Binder substitutions against a dynein light chain

The target is a dynein light chain from Pentapetalae.

Target sequence: MEKKKKGHLSEKEKPVMQDDRIHQRSKGRTQDQSPKEELLRLAATAVSCNIRLRSSDMPVHMQERALRCTRSFLDSSSPNLRPNNTHLARALKKEFDSVYGPAWHCVVGKSFGSFVTHSPGGFLYFSLDSLSVLLFQTVVQLVTEPTRS

Starting binder: QLEIFFNSKEPGENQTLLYVELRYDKESDEYLVSVYLKRGSSPVFEYSTHSKEEALEIFKKLAKALKELAEKDGRYYVKARETNVSN

Here is the predicted structure of the unmutated complex.
């Protein structure tokens, strides 16, 4: 219960483990399961989507979302033609802005050089055969004037 | 060669090889677990670690997960191999 940090959690008290196996492993809980299981699922998703993960600084579940969004976009387009690169870039940026908040940027192309500064955890580079997709996040200050830098 | 629309069948082949490899890279002192979708040049997935034990665990689990995928999707055939992981 973390409402905020001052509230204090509590002490709900149930002392014991009389049956609550807190003693079970779940107490270490999810710390060791998340990286490995998510990583395996990401690899299987990359295979199923036929996408090569090239470089990342991004939580694994977000990487998986990017791959699934890309595949879903391509599957919903005309099966005889590829959608143009800007449409895919817009679909990815829109999905990520909507789910994780702005500001995401996406570049799709066959060959490009790039060097970007990105928020920690907000960088993914992957390819589908000959197209490369660069997806990354930056902090954008809204015009509400908190301070400009 | 652009494009891959979700299927990667080649004419003349019934299945695409999924190849899982565990290897040691002397220059970076890391163990790498890689998945290749065809005999291609770059992997579709790669994980590296300095821990041989972690690499073996990921390699075995990944090979099992991809074999299960191939059982559901007959377009894939899976092989897994360890290469030069002793030393």
């Amino acid at each position: 219960m973390e409402k905020k940090k001052k509230g204090h959690l509590s002490e709900k008290e149930k002392p014991v483990m009389q049956d609550d196996r807190i003693h079970q492993r779940s107490k270490g809980r999810t710390q060791d399961q998340s990286p490995k299981e998510e990583l395996l699922r990401l690899a299987a998703t990359a295979v199923s989507c036929n996408i090569r993960l090239r470089s990342s600084d991004m939580p694994v579940h977000m990487q998986e979302r990017a791959l699934r969004c890309t595949r879903s976009f391509l599957d919903s387009s005309s099966p005889n033609l590829r959608p143009n690169n800007t449409h895919l870039a817009r679909a990815l940026k829109k999905e990520f802005d909507s789910v994780y908040g702005p500001a995401w940027h996406c570049v799709v192309g066959k060959s490009f050089g790039s060097f970007v500064t990105h928020s920690p955890g907000g960088f993914l580079y992957f390819s589908l055969d000959s197209l490369s997709v660069l997806l990354f996040q930056t902090v954008v200050q809204l015009v509400t004037e908190p301070t400009r830098s | 060669q652009l494009e891959i629309f979700f299927n990667s069948k080649e004419p003349g082949e019934n299945q695409t090889l999924l190849y899982v490899e565990l290897r040691y890279d002397k220059e970076s002192d890391e163990y790498l677990v890689s998945v290749y979708l065809k005999r291609g040049s770059s992997p579709v997935f790669e994980y590296s670690t300095h821990s041989k034990e972690e690499a073996l665990e990921i390699f075995k689990k990944l090979a099992k997960a991809l074999k299960e995928l191939a059982e559901k999707d007959g377009r894939y055939y899976v092989k897994a191999r360890e290469t030069n992981v002793s030393n």

Every structure and effect described here is a prediction, and none rests on a binding measurement.

With E57D in the binder, predicted affinity holds steady. E57, on the binder's second helix, rests against target K36. The shorter aspartate forms a salt bridge with that lysine and the pose shifts, but the charge pairing brings no net gain. The starting binder remains the baseline.

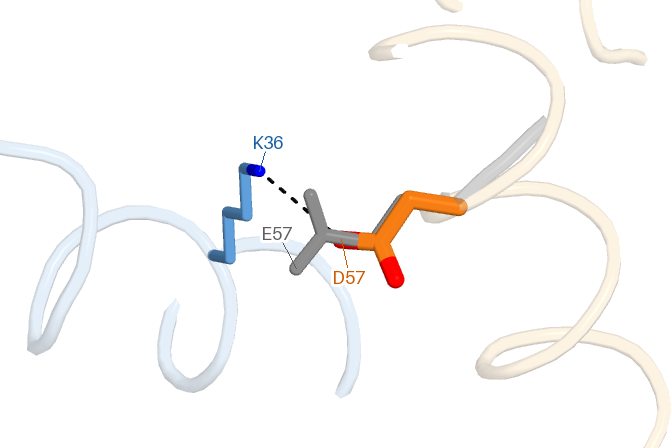
E57D beside target K36, with the old binder overlaid on the new pose, the old side chain gray, the new one orange and the target blue. In every panel, a dashed line is a polar contact in that particular model; the text goes by what most predictions agree on, which may be fewer bonds.

Carrying F6E+E54D+L69A, the binder is predicted to bind far more weakly, and it has no reliable placement. Binder F6, in the first helix, has no lasting target contact, while in the second helix E54 grazes target K36 and L69 lies against target V47. Losing that hydrophobic contact could matter, as could a charge at position 6.

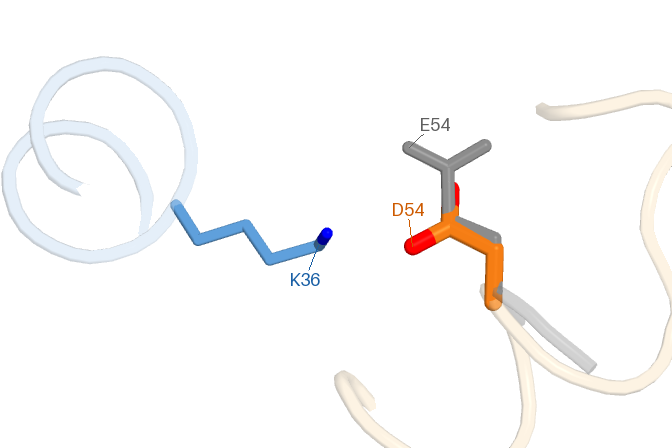
E54D near target K36, with the variant overlaid on the earlier pose.

Taken alone, F45Y is expected to bind much less tightly than the baseline. Binder F45, on the third strand, sits against target L39 and A43. Tyrosine adds only a hydroxyl, yet the complex becomes uncertain. I infer that this nonpolar spot has no room or hydrogen-bond partner for it.

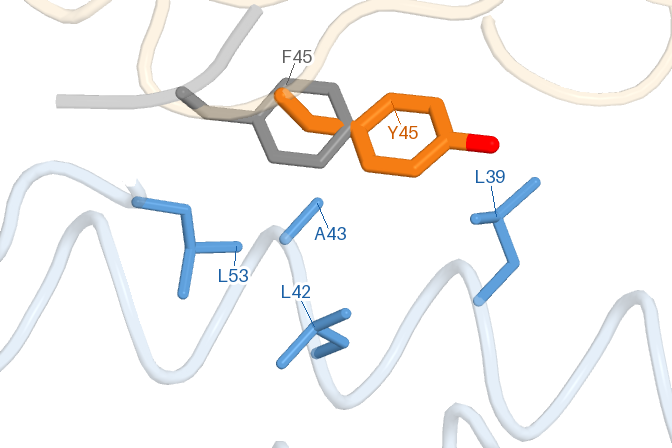
F45Y among target L39, L42, A43 and L53.

For F6N+L66A, computed affinity falls sharply, with no dependable binding mode. Binder L66, in the second helix, helps cover target V47, which alanine would struggle to reach. F6 is replaced too, though, so damage to the binder's own fold is another possibility.

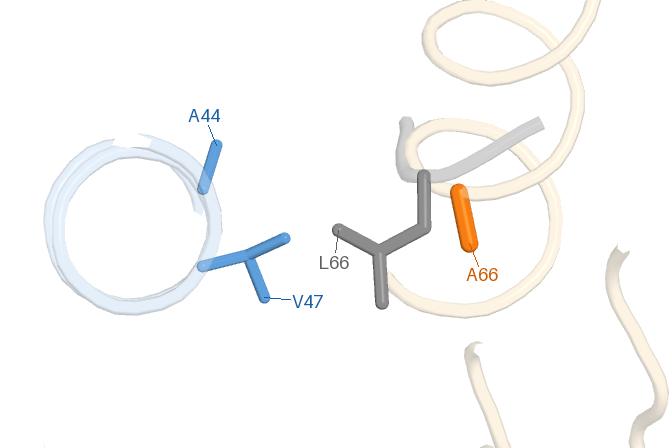
L66A near target A44 and V47, with the variant overlaid on the earlier pose.

With L2K+V35T+S42N, modelled binding is badly impaired and the binder's position is unresolved. Its loop residue S42 normally hydrogen bonds to target R52, V35 on its second strand brushes target V47, and L2 is off the interface. Disturbing the loop or making the strand more polar could each be costly.

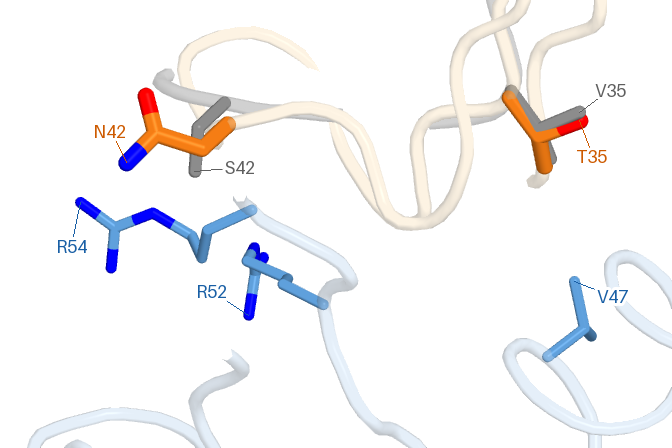
S42N and V35T with target V47, R52 and R54, overlaid on the earlier pose.

The E3D+S42G+L69W design is expected to bind far less tightly than the baseline. Binder position 3 stays off the interface. G42 gives up serine's hydrogen bonds to target R52, while W69 keeps contact with target V47 and reaches target S48 in a shifted pose. Either the lost bonds or the bulky ring may be responsible.

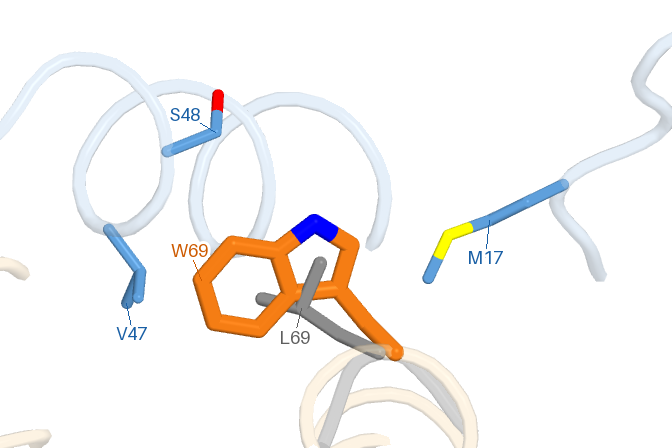
L69W with target M17, V47 and S48, the old binder overlaid on the new pose.

For I58T+L69V, predicted affinity drops steeply, and no convincing complex emerges. Binder I58, in the second helix, lies against target K36 and L39. Both substitutions shrink hydrophobic side chains at the interface and threonine adds polarity, so poorer packing is plausible, though the blame cannot be divided.

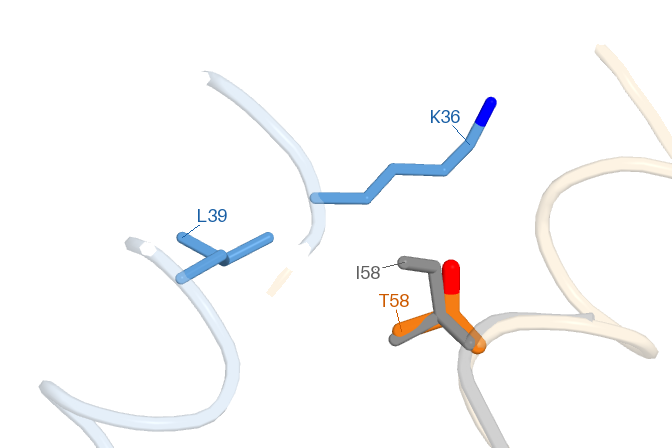
I58T near target K36 and L39, with the variant overlaid on the earlier pose.

Carrying L69I, the binder is predicted to bind less well than the baseline. The pose shifts, and position 69 meets target A44 in place of V47. Isoleucine is as large as leucine but branches closer to the backbone, so shape seems to matter here. That fits the designs containing alanine, valine or tryptophan at this position, although those had other changes.

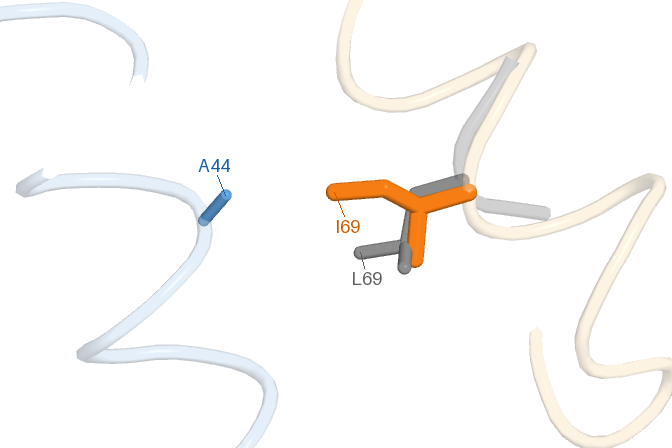
L69I beside target A44, with the old binder overlaid on the new pose.

The E46Q+S48A design is expected to bind more tightly than the baseline. Neither position, on the binder's third strand, had a lasting target contact. Now, in a shifted pose, Q46 lies against and hydrogen bonds to target H23, and pairs backbone to backbone with target Q24. A48 pairs likewise with target Q24 and S26. Binder F45 and Y47 also pick up target Q24, and binder E30 forms a salt bridge with target R25.

Since much of the new bonding uses the backbone, the side chains may help indirectly, by letting this target loop settle along the strand. Their separate contributions are unknown. This design becomes the baseline.

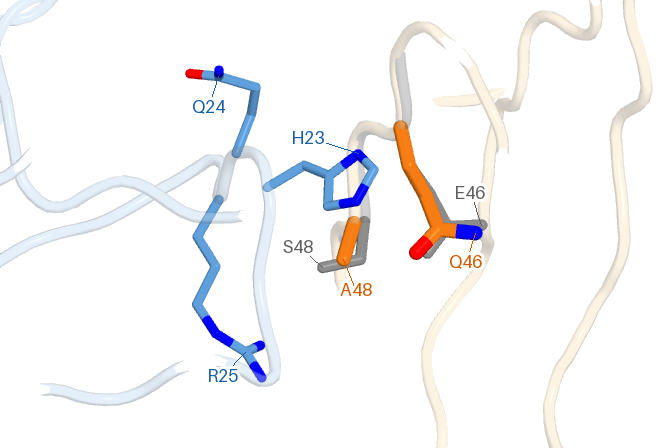
S48A and E46Q with target H23, Q24 and R25, the old binder overlaid on the new pose.

For F45Y+E54T, computed affinity declines heavily and the placement becomes unreliable. In the baseline, binder F45 nestles among target Q24, L39, L42 and A43, whereas E54 only skims target S26 and K36. Given its earlier effect alone, the tyrosine is the likelier cause.

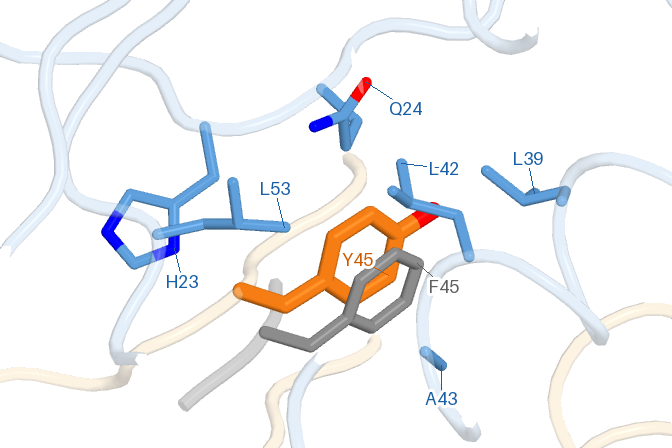
F45Y among target H23, Q24, L39, L42, A43 and L53, overlaid on the earlier pose.

With G40S, predicted binding is essentially unchanged. The glycine, in a binder loop, has no persistent target contact, and serine just reaches target R52, apparently too lightly to matter. The baseline stays.

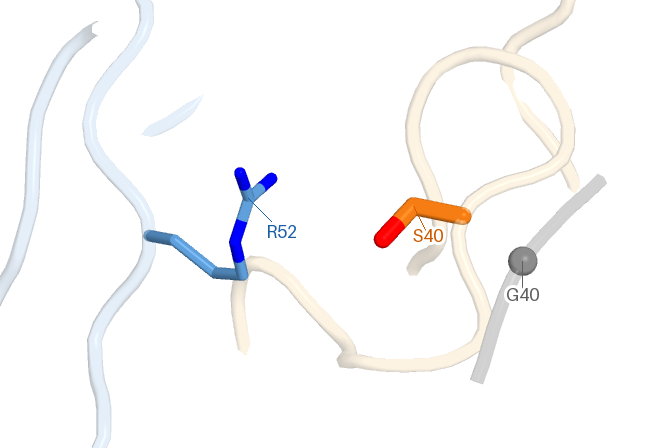
G40S near target R52.

The F45L+A48E+K61A design is expected to bind much more weakly than the baseline. Binder L45 still meets target L39, L42 and A43, trading Q24 for L53. In the second helix, A61 keeps the lysine's contact with target L40 and adds target K36. E48, however, loses the backbone pairing with target Q24 and S26. The binder's E30 bridge to target R25 and Q46 bond to target H23 go too, as does its V44 contact with target R52, despite a new bond from binder S42 to target R54. Release of the target's loop probably explains the loss, but no single substitution can be blamed.

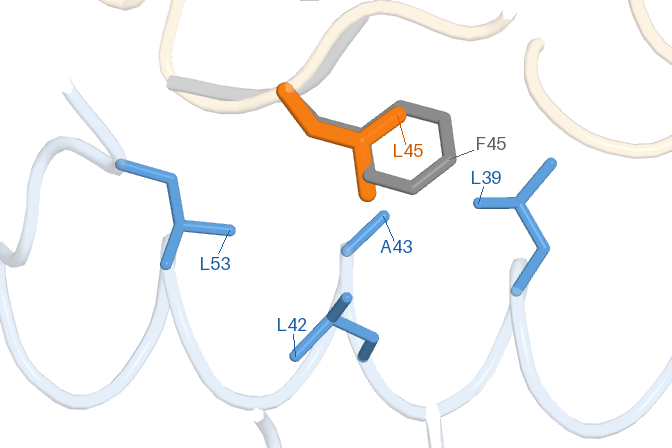
F45L among target L39, L42, A43 and L53, with the old binder overlaid on the new pose.

For Y47Q, predicted affinity falls a long way, leaving the complex ill defined. Binder Y47 lies against target Q24, R25, S26 and L39, linking the loop to the helix. A flexible, polar glutamine presumably cannot replace the ring's broad packing surface.

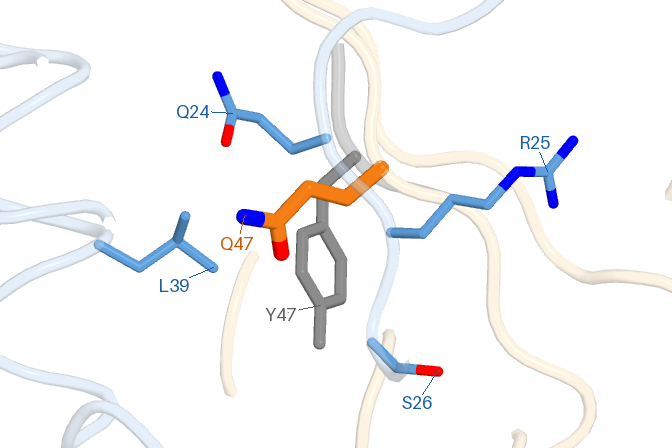
Y47Q near target Q24, R25, S26 and L39, overlaid on the earlier pose.

Carrying P43L+F45N+A48G, the binder is severely impaired in modelled binding and has no trustworthy pose. Its loop residue P43 had touched target H23. Asparagine puts a polar group in the hydrophobic site of binder F45, while glycine may loosen the strand that pairs with the target's loop. Any of these could contribute.

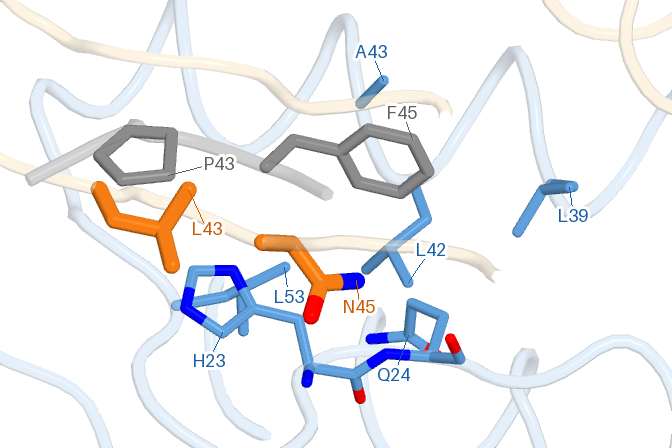
F45N and P43L with target H23, Q24, L39, L42, A43 and L53, overlaid on the earlier pose.

Taken alone, I58F is expected to bind more tightly than the baseline. Phenylalanine keeps isoleucine's contacts with target K36 and L39 and extends to target L40, while binder E54 takes over from E57 against target K36. The larger ring probably covers the leucines and the lysine's hydrocarbon stem more fully, consistent with the poor showing of the design containing threonine here. I58F joins the baseline.

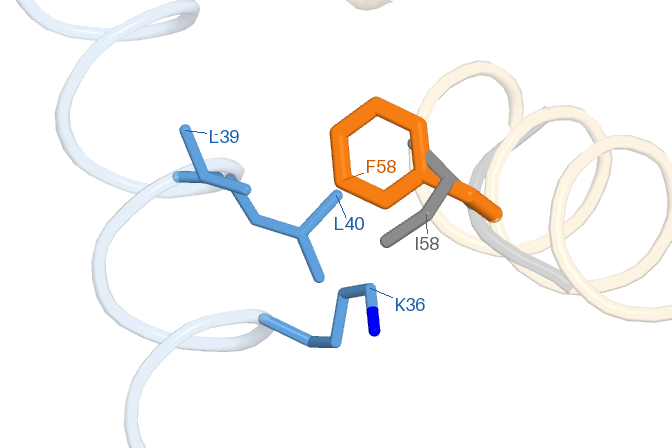
I58F against target K36, L39 and L40.

For L37K+G40S+Y47F, predicted affinity improves. On the binder's second strand, L37 only grazed target N50 and R52, whereas K37 hydrogen bonds to N50. Binder S40 now hydrogen bonds to target R52. F47 retains the tyrosine's contacts with target Q24, R25, S26 and L39, suggesting that the ring is what counts. Polar side chains seem to suit this polar patch around target N50 and R52, but G40S made no difference on an earlier baseline, and the credit cannot be assigned. All three carry forward.

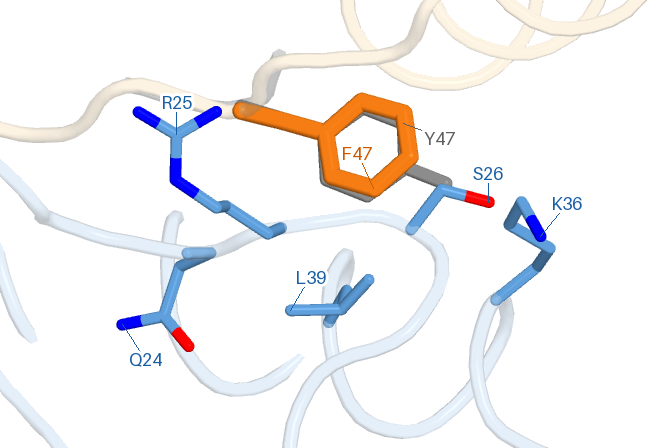
Y47F with target Q24, R25, S26, K36 and L39.

With L17P, computed binding is about level with the baseline. Neither residue at this first-strand position keeps contact with the target. Binder Y76 loses its hydrogen bond to the backbone of target V47, at no evident cost. The proline is not kept.

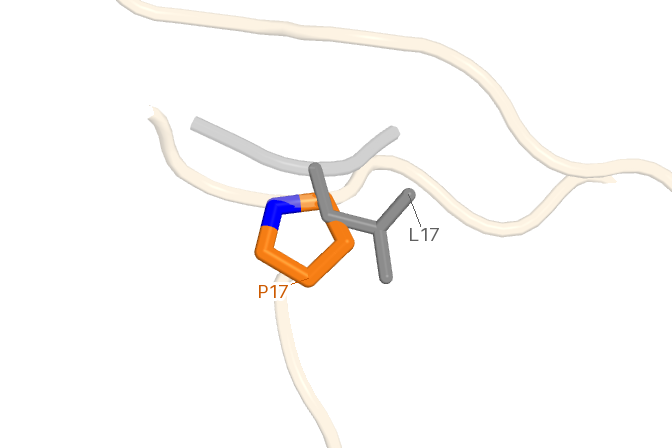
L17P, with no target residue close enough to be drawn.

The P43W design is expected to bind less tightly than the baseline. In this binder loop, proline lightly touches target R52 and L53. Tryptophan lies against target H23, and binder S42 and V44 gain contacts with target R52. Those gains do not explain the decline; perhaps proline's rigidity helps shape the loop. The baseline is retained.

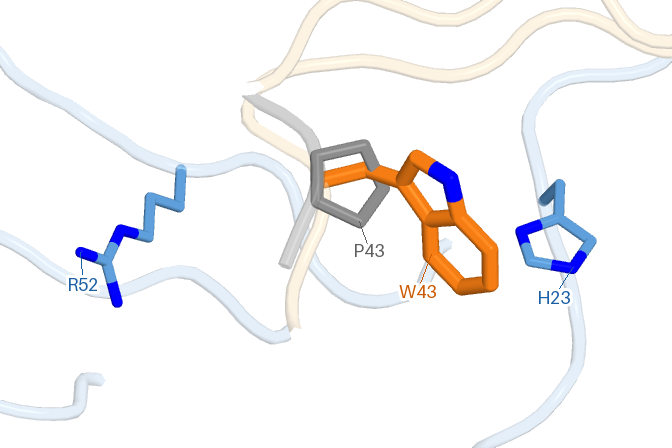
P43W with target H23 and R52.

The best design overall is L37K+G40S+E46Q+Y47F+S48A+I58F, with a confidently modelled interface and far stronger predicted binding than the starting binder.

Final sequence: QLEIFFNSKEPGENQTLLYVELRYDKESDEYLVSVYKKRSSSPVFQFATHSKEEALEFFKKLAKALKELAEKDGRYYVKARETNVSN

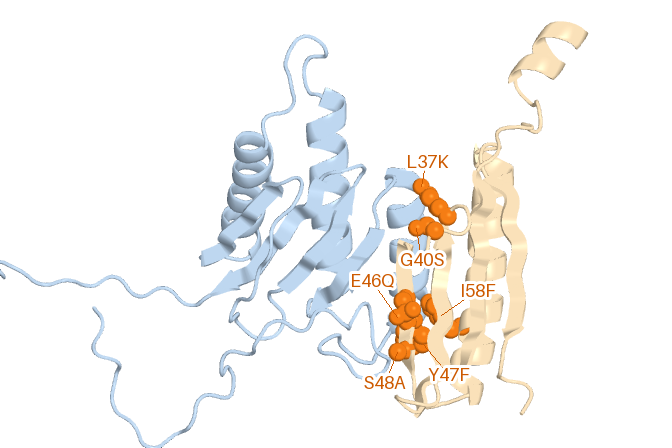
The final complex, with the target pale blue, the binder pale orange and the substituted side chains as orange spheres.

The predictions favor a binder whose third strand pairs with the target's backbone, V44 with target L53, and Q46 and A48 with the target's Q24 to S26 loop. That strand wants phenylalanine at 45 against target L39, L42 and A43, and an aromatic ring at 47. On the binder's second helix, they favor phenylalanine at 58 over target K36, L39 and L40, and leucine at 69 against target V47. Around this hydrophobic center, the best design has polar partners: binder K37 for target N50, S40 and S42 for target R52, E30 for target R25, and E54 for target K36, though none is shown to help by itself.

The clearest things to avoid in the binder are tyrosine at 45, glutamine at 47, isoleucine at 69 and tryptophan at 43. On the weaker evidence of combined substitutions, the predictions also discourage shrinking the second helix's hydrophobic side chains, replacing S42, or putting glutamate or glycine at 48.